Interviewer: Which surface of the target does the binder cover?

Designer: The target is dihydrofolate reductase from Bacillota. The binder, a nanobody, lies across a patch of loops and helix where hydrophobic side chains sit among charged ones. All structures and binding changes here come from computational prediction, not measurement.

Interviewer: The target sequence is: MKNLYMIVAMTEKTRAIGKNNDMLYHLPEDLKYFKQTTQGHTIVIGYNTYMSFPKRPLPNRKNIVLTRKNRVIEGVEILHSIEEVLDYAKVHSEEQIFICGGDTIYEQFMPYVSKLYLTVIEEETPVEAEAFFPEVDTDVWKKTEENPSKEWNGTTPNYTFTVWEKR

The starting nanobody, numbered sequentially rather than by an antibody scheme, is: DVQLVESGGGLVQPGGSLRLSCAASGDISSIITTGWYRQAPGKQRELVATISRLGIANYADSVKGRFTISRDNAKNTVYLQMNSLRPEDTAVYYCNAISIDEDDDPEEYWGQGTLVTVSS

Modelled complex:
Amino acid sequence: MKNLYMIVAMTEKTRAIGKNNDMLYHLPEDLKYFKQTTQGHTIVIGYNTYMSFPKRPLPNRKNIVLTRKNRVIEGVEILHSIEEVLDYAKVHSEEQIFICGGDTIYEQFMPYVSKLYLTVIEEETPVEAEAFFPEVDTDVWKKTEENPSKEWNGTTPNYTFTVWEKR
Amino acid sequence: DVQLVESGGGLVQPGGSLRLSCAASGDISSIITTGWYRQAPGKQRELVATISRLGIANYADSVKGRFTISRDNAKNTVYLQMNSLRPEDTAVYYCNAISIDEDDDPEEYWGQGTLVTVSS
Repeated sequence: MKNLYMIVAMTEKTRAIGKNNDMLYHLPEDLKYFKQTTQGHTIVIGYNTYMSFPKRPLPNRKNIVLTRKNRVIEGVEILHSIEEVLDYAKVHSEEQIFICGGDTIYEQFMPYVSKLYLTVIEEETPVEAEAFFPEVDTDVWKKTEENPSKEWNGTTPNYTFTVWEKR
Repeated sequence: DVQLVESGGGLVQPGGSLRLSCAASGDISSIITTGWYRQAPGKQRELVATISRLGIANYADSVKGRFTISRDNAKNTVYLQMNSLRPEDTAVYYCNAISIDEDDDPEEYWGQGTLVTVSS
């Protein structure tokens, strides 16, 4: 789908994204990048990932929560399946729609997205993780943008903002 | 808003140990990372260690193997265990927190500092 994207921060070696429904790394520049990239657009988030945010809903974006259960969340549209999200994307073809996880959501949407916004975190020793981003097949995907960020280099890992598109 | 109060500083001999505490209050649920910085007289403030909400710790090379950062979620307190202290560790130690505000912007908060002196 031309208007369906993914955005995630992941470790380079293991593609780790989280543990206990929380991000492994909290990098101020990456948090700003996420806001700047998604604001004014639509985000799709799994229920557990949405509930892990310290402030909800995320302002200045349409928040869609994906859950199989009958839920009502103020300020949030609830969809119950991948098919409902794909139908939403077709009807709203002028919107840009960002899949924001967790790991099963990324796996389910990988066949349908046209662009990946990957923040790639270099780490010396892999940290323990419970959630991972799907493998990015470089025969299918090519990196079209790469912007290294070292705004704060003390003890945080180096990381790079990358954008990937289908070949 | 978030308030941070450090404690546990003092005078210690080389080779000794201290444990610093950083108690957080206020909008604690907005905190995503807590860390320790230090500033020696006439020097720039430098990062010592951080711990994420998940408990993932990172350390400056100068303290790896000697210092340990940890969290007690029940007390909303982050600790820095400092072992094998050296005169070069003498500094004011500051607690820092990163939070996410209502506009999804990261915000930083600082404590007032606690003095650690390592000398004979």

Each mutant alters the template, our best binder so far. With Asn58Asp, Tyr59Phe, Asp101Tyr and Asp103Asn, does it hold on as well as before?

Designer: No, predicted binding is far weaker, with no reliable placement on the target. In the template, CDR2's Asn58 grazes target Tyr25 and Tyr59 has no steady partner. In CDR3, Asp101 brushes target Lys55 and Asp103 hydrogen-bonds to the backbone of target Lys35. These modest contacts don't explain the loss.

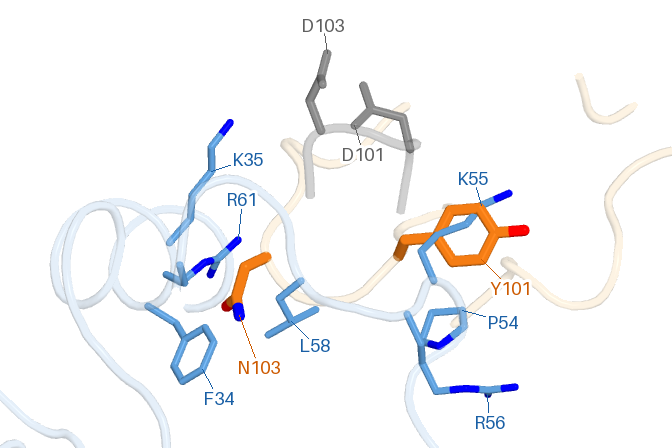
Asp103Asn and Asp101Tyr overlaid on the template's pose near target Lys35 and Lys55, with old side chains gray, new ones orange and target residues blue. Only one of the repeated predictions is pictured each time, with dashes for its possible hydrogen bonds; the text follows the consensus of the predictions, so the two can differ.

Interviewer: What would you anticipate from Asp103Asn with Asp104Thr?

Designer: Essentially no predicted change, so the template stays. Asn103 keeps the backbone bond to target Lys35. Thr104 loses contact with that lysine but still touches target Pro59, and replaces a salt bridge to target Arg61 with a hydrogen bond. Neither negative charge seems essential.

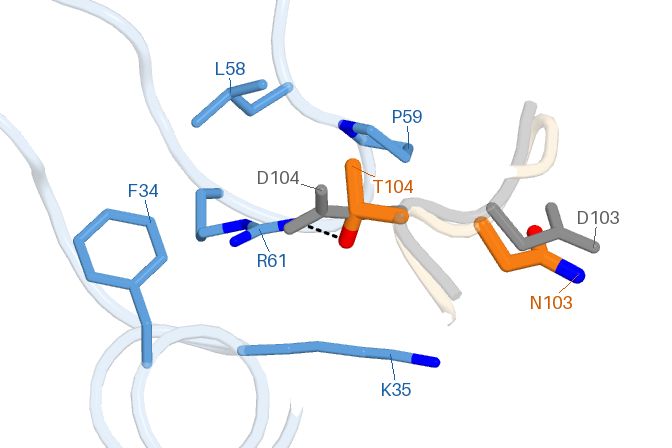
Asp104Thr and Asp103Asn beside target Lys35, Pro59 and Arg61.

Interviewer: Is Ile100Asp with Asp104Leu beneficial, detrimental or neutral?

Designer: Strongly detrimental in the prediction, leaving the binder's position uncertain. CDR3's Ile100 rests against target Pro54, a nonpolar ring poorly suited to aspartate. Leucine at 104 cannot hydrogen-bond to target Arg61. Either mismatch could be responsible.

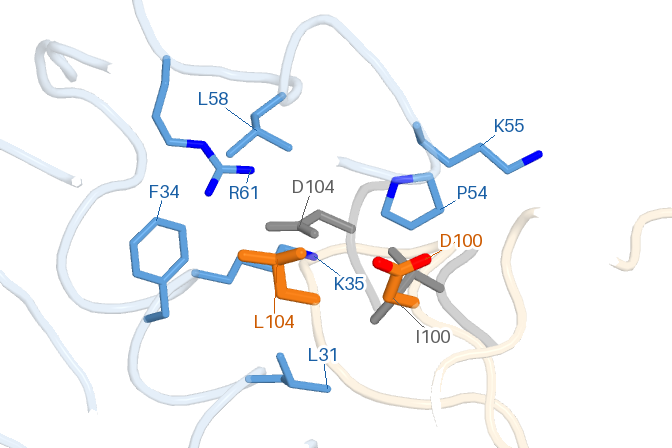
Asp104Leu and Ile100Asp overlaid on the template's pose near target Pro54 and Arg61.

Interviewer: Does the grip survive Ile32Val, Leu54Gly, Ile56Val and Glu102Tyr?

Designer: No, it is predicted to be much poorer, without a dependable pose. In the template, CDR1's Ile32 meets target His26 and Pro54, while CDR2's Leu54 touches target Asp22 and Ile56 skims target Leu24. Those all shrink, and CDR3's Glu102 loses the charge that pairs with target Lys55. This mutant can't separate the effects.

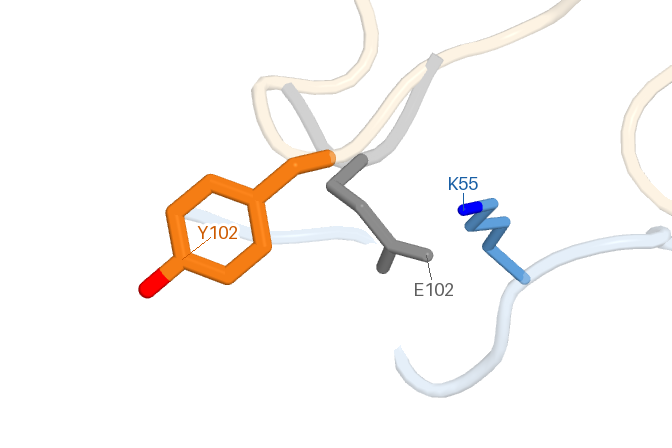
Glu102Tyr beside target Lys55.

Interviewer: What do you expect from Ser30Asn, Ile32Lys, Leu54Met and Asp103Tyr?

Designer: A decline in predicted binding, and no trustworthy pose. CDR1's Ser30 only grazes target Pro54 and Lys55. Lysine at 32 might put an unwelcome charge against target His26 and Pro54, but the larger or longer side chains replacing Leu54, near target Asp22, and Asp103, near target Lys35, could also contribute.

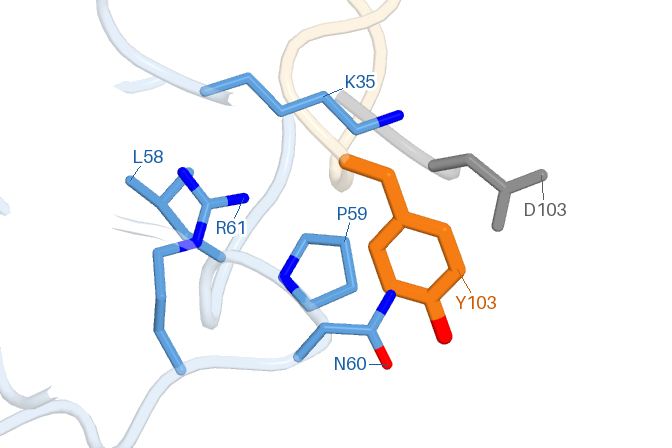
Asp103Tyr overlaid on the template's pose near target Lys35, Pro59 and Arg61.

Interviewer: How would you label Asp103Gln with Asp104Asn?

Designer: Beneficial, as predicted, and it becomes the template. Gln103 retains the backbone bond to target Lys35. Asn104 still touches that lysine and target Pro59, and now nestles against target Arg61, with a hydrogen bond replacing the salt bridge. Binder Ile100 also reaches target Leu31. The neutral amides may let CDR3 settle more closely.

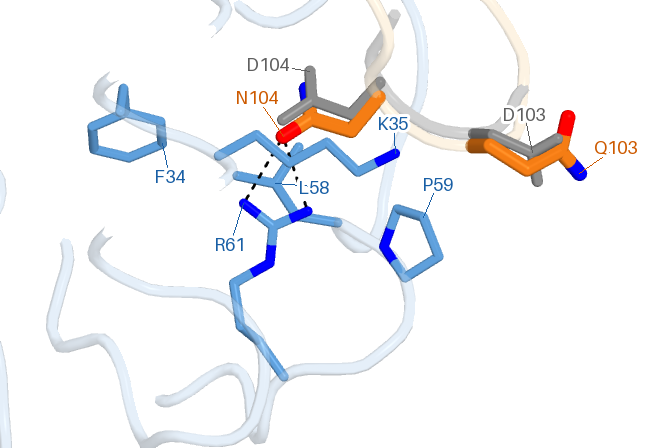
Asp104Asn and Asp103Gln beside target Lys35, Pro59 and Arg61.

Interviewer: With just Ile32Val and Ile56Val, does it hold on as well?

Designer: Yes, and far better by prediction, so both are kept. Val32 preserves the contacts with target His26 and Pro54. Val56 touches target Lys19, as isoleucine does in the template, and adds target Leu24. Slightly smaller branched side chains may fit more snugly. This also shifts suspicion for the earlier loss with these valines toward Leu54Gly or Glu102Tyr.

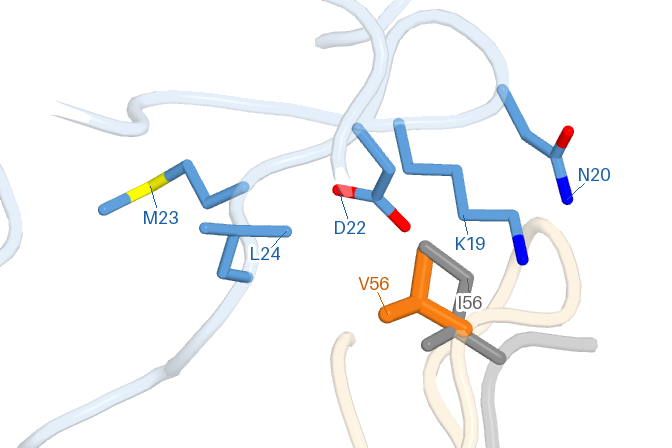
Ile56Val beside target Lys19 and Leu24.

Interviewer: What would you anticipate from Ser29Arg and Ser52Asn?

Designer: A steep predicted decline. CDR1's Ser29 hydrogen-bonds to target Lys55, whereas arginine, itself positive, merely brushes target Pro54. CDR2's Ser52 bonds to target Asp22, but asparagine turns to target His26 and the Leu24 backbone. The binder shifts, and its Val32 loses target Pro54. New bonds, including a salt bridge from binder Arg53 to target Asp22, apparently don't compensate.

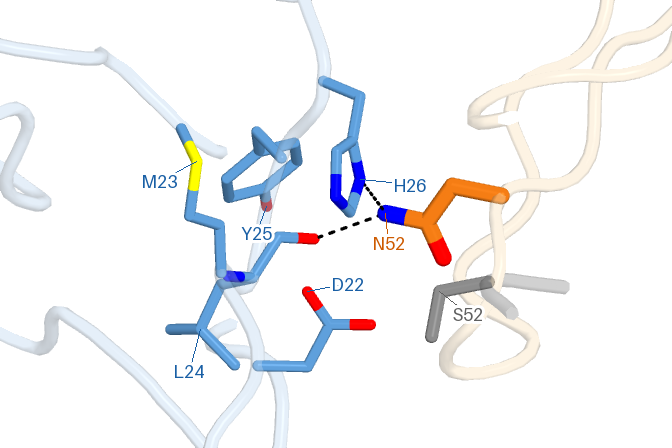
Ser52Asn beside target Asp22, Leu24 and His26.

Interviewer: Which label fits Thr33His, Gly55Asn, Glu102Asp and Asp105Glu?

Designer: Severely detrimental as modelled, with no credible docking. In the template, CDR1's Thr33 lies against target His26 and CDR2's Gly55 skims target Asn20, so larger residues might crowd them. Glu102 touches target Lys55, and CDR3's Asp105 forms a salt bridge with target Lys35. Those swaps preserve charge but alter reach, which may also matter.

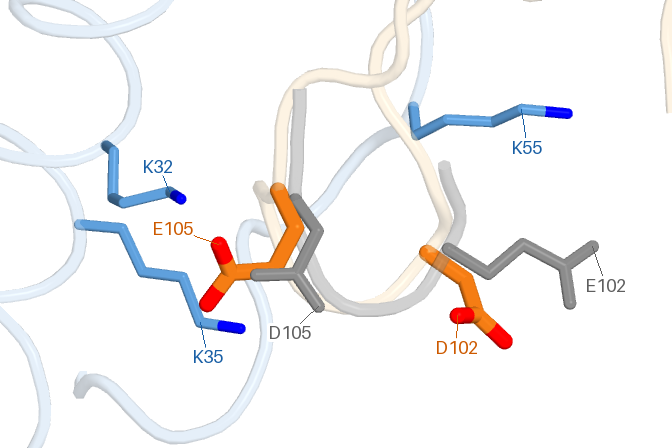
Asp105Glu and Glu102Asp overlaid on the template's pose near target Lys32, Lys35 and Lys55.

Interviewer: Does it hold on as well with Ser30Asn, Asn58Asp, Asp101Ala and Pro106Met?

Designer: No, predicted binding drops sharply and the pose is uncertain. Ser30 and Asp101 sit only loosely by target Lys55, but Asn58 now bonds to the target's Leu24 backbone and touches its Tyr25. CDR3's Pro106 fits against target Pro28, Leu31 and Lys32. Losing that rigid ring is a plausible cause, though not an isolated one.

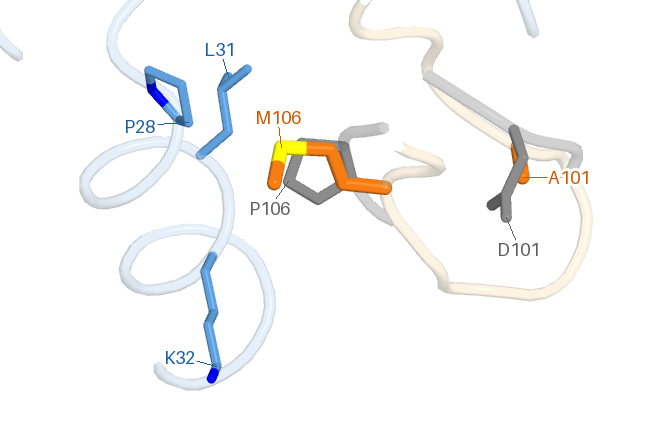
Pro106Met and Asp101Ala, with target Pro28, Leu31 and Lys32.

Interviewer: What do you expect from Leu54Gly, Gly55Ser, Ala57Thr and Asp105Asn?

Designer: A predicted improvement, giving a new template. Gly54 loses leucine's side-chain contact but keeps the backbone bonds to target Asn20 and Asp22. Ser55 still only skims target Asn20, and position 57 remains without a steady partner. Asn105 hydrogen-bonds to target Lys35 in place of the salt bridge, while binder Arg53 loses its bond to the target's Ser52 backbone. The contacts don't explain the gain, but glycine's acceptance leaves Glu102Tyr the likelier earlier culprit.

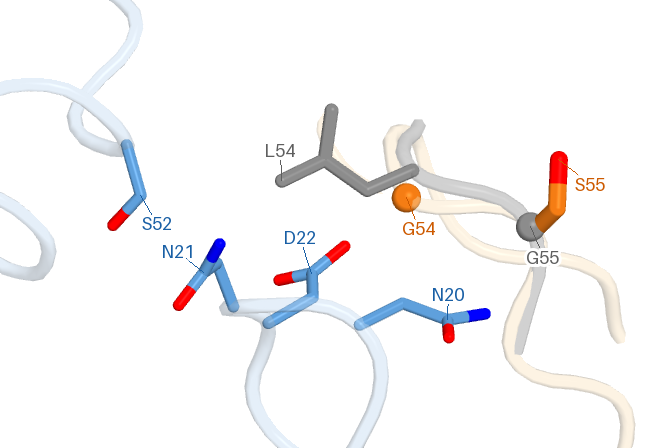
Leu54Gly and Gly55Ser beside target Asn20 and Asp22.

Interviewer: Beneficial, detrimental or neutral for Asn104Asp with Asn105Asp?

Designer: Heavily detrimental, the prediction says. The asparagines hydrogen-bond to target Arg61 and Lys35, whereas neither aspartate keeps a steady contact. Both aspartates form salt bridges in the starting design, so their effect seems to depend on the rest of the binder.

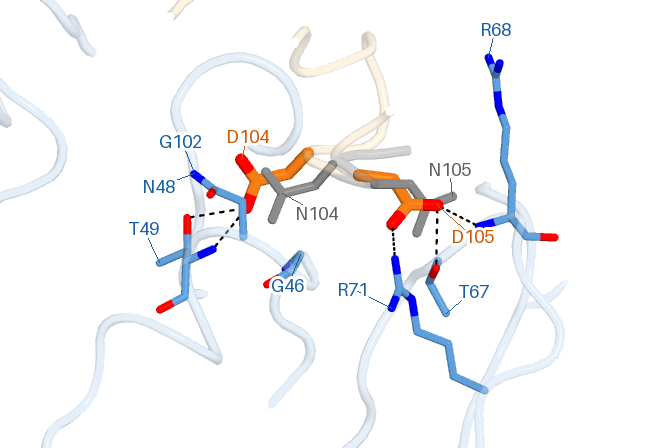
Asn104Asp and Asn105Asp, with the template overlaid on the mutant's pose, near target Asn48, Arg68 and Arg71.

Interviewer: With Arg53Asn and Glu108Thr, is the hold as good?

Designer: Yes, about as good in the prediction, and the template stays. CDR2's Arg53 leans on target Pro54, while asparagine just grazes target Asp22. CDR3's Glu108 brushes target Pro28 and Trp152, and threonine brushes only the proline. Binder Ile100 also loses target Pro54, so these contacts appear to allow some slack.

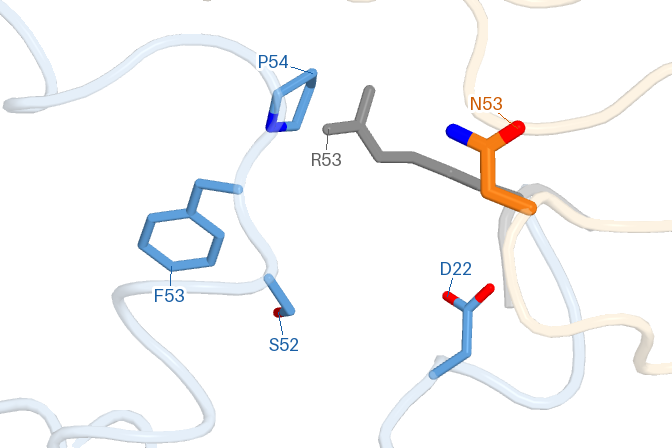
Arg53Asn beside target Asp22 and Pro54.

Interviewer: What would you anticipate from Thr33Asp and Asn58Gly?

Designer: Essentially no predicted change, so neither is kept. Asp33 touches target His26 as threonine does, and CDR3's Ile98 gains contact with it too. Gly58 gives up the bond to the target's Leu24 backbone and the contact with its Tyr25. Those may be dispensable, or a gain and a loss may cancel.

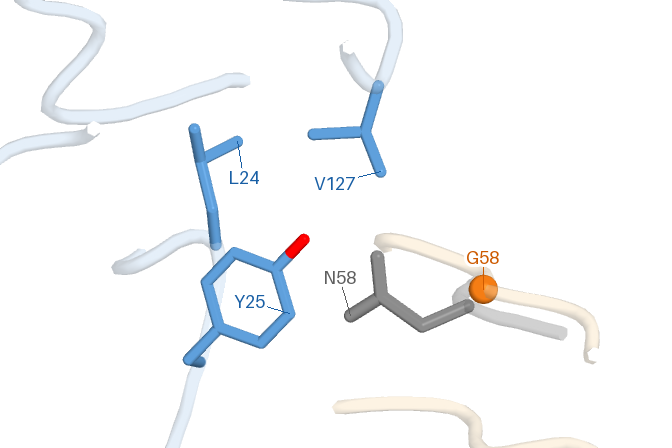
Asn58Gly beside target Leu24 and Tyr25.

Interviewer: Which label goes to Glu102Val with Asn105Phe?

Designer: Detrimental, by a wide predicted margin. Val102 still touches target Lys55 and Phe105 touches target Lys35, but the template's salt bridge to the former and hydrogen bond to the latter are gone. These lysines seem to want polar partners, beyond simple contact.

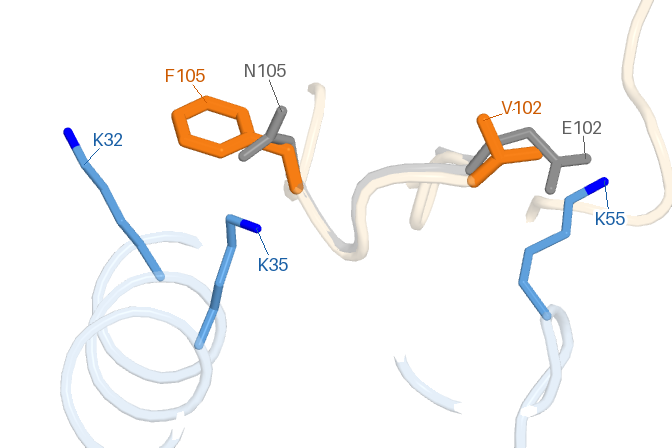
Glu102Val and Asn105Phe beside target Lys35 and Lys55.

Interviewer: Does it hold on as well with Ile98Leu and Ile100Tyr?

Designer: No, far less well as modelled. Leu98 keeps target Pro28 and adds Leu31, while Tyr100 keeps target Leu31 and Pro54 and adds Lys55. Yet binder Asn104 no longer lies snugly against target Lys35 and Arg61. The altered shape and bulk may pry that part of CDR3 away.

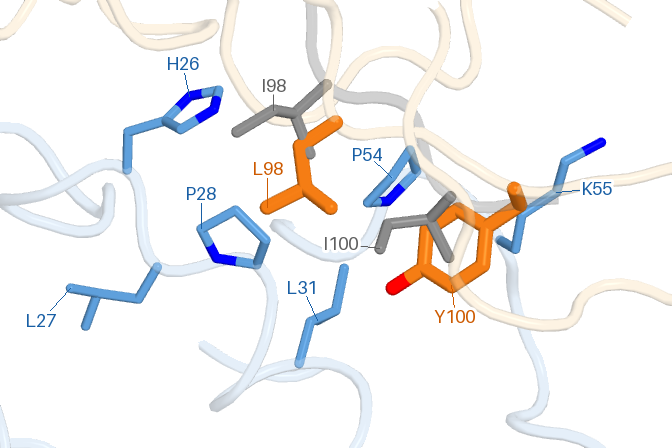
Ile100Tyr and Ile98Leu among target Pro28, Leu31, Pro54 and Lys55.

Interviewer: What do you expect from Ile28Val, Thr33Asp, Ser99Ala and Glu107Asn?

Designer: A predicted improvement, and all are kept. Positions 28 in CDR1 and 99 and 107 in CDR3 have no steady target contact before or after, and Asp33 maintains threonine's contact with target His26. Binder Ile98 gains target His26 and Trp152, while Ile100 loses target Leu31. The benefit may come indirectly through loop shape, with no single mutation clearly responsible.

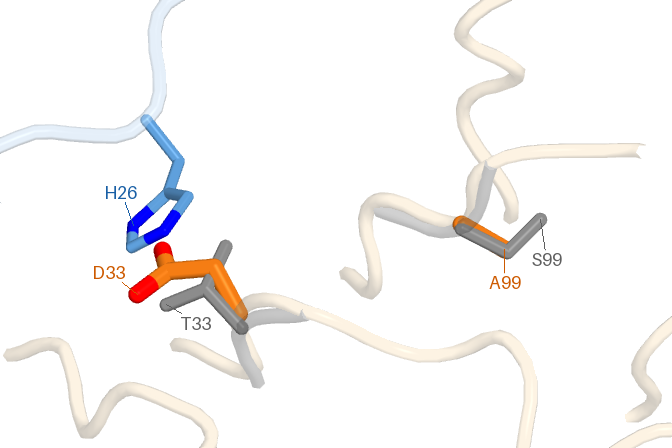
Thr33Asp and Ser99Ala, with target His26.

Interviewer: Which design comes out best overall?

Designer: That one, with a confidently modelled interface and far better predicted binding than the start. Its sequence is: DVQLVESGGGLVQPGGSLRLSCAASGDVSSIVDTGWYRQAPGKQRELVATISRGSVTNYADSVKGRFTISRDNAKNTVYLQMNSLRPEDTAVYYCNAIAIDEQNNPNEYWGQGTLVTVSS

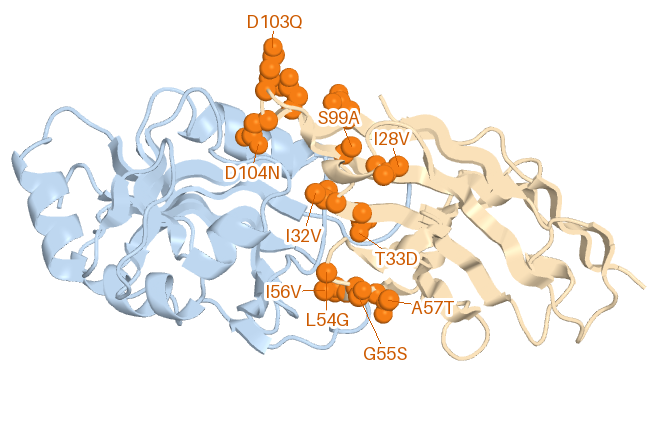
The final complex, with the target pale blue, the binder pale orange and side chains that differ from the start as orange spheres.

Interviewer: So what does this target want from a binder?

Designer: The predictions favor compact hydrophobic side chains, with binder Val32, Ile98, Ile100 and Pro106 covering the target's His26, Pro28, Leu31 and Pro54, and Val56 meeting its Lys19 and Leu24. Target Asp22 is served by binder Ser52 and the backbone of Gly54. The framework also contributes, with binder Tyr37 bonding to target Asn153 and the Leu47 backbone to target Thr155.

The target's positive residues differ in their preferences. Its Lys55 pairs with the binder's acidic Asp27 and Glu102, while around its Lys35 and Arg61 the predictions favor neutral amides at binder positions 103 to 105. They disfavor mutants that put bulk or charge at 32 or 100, enlarge the serines at 29 and 52, replace Pro106, or make 102, 104 or 105 hydrophobic. Since the mutations come in groups, each single-position preference remains an inference.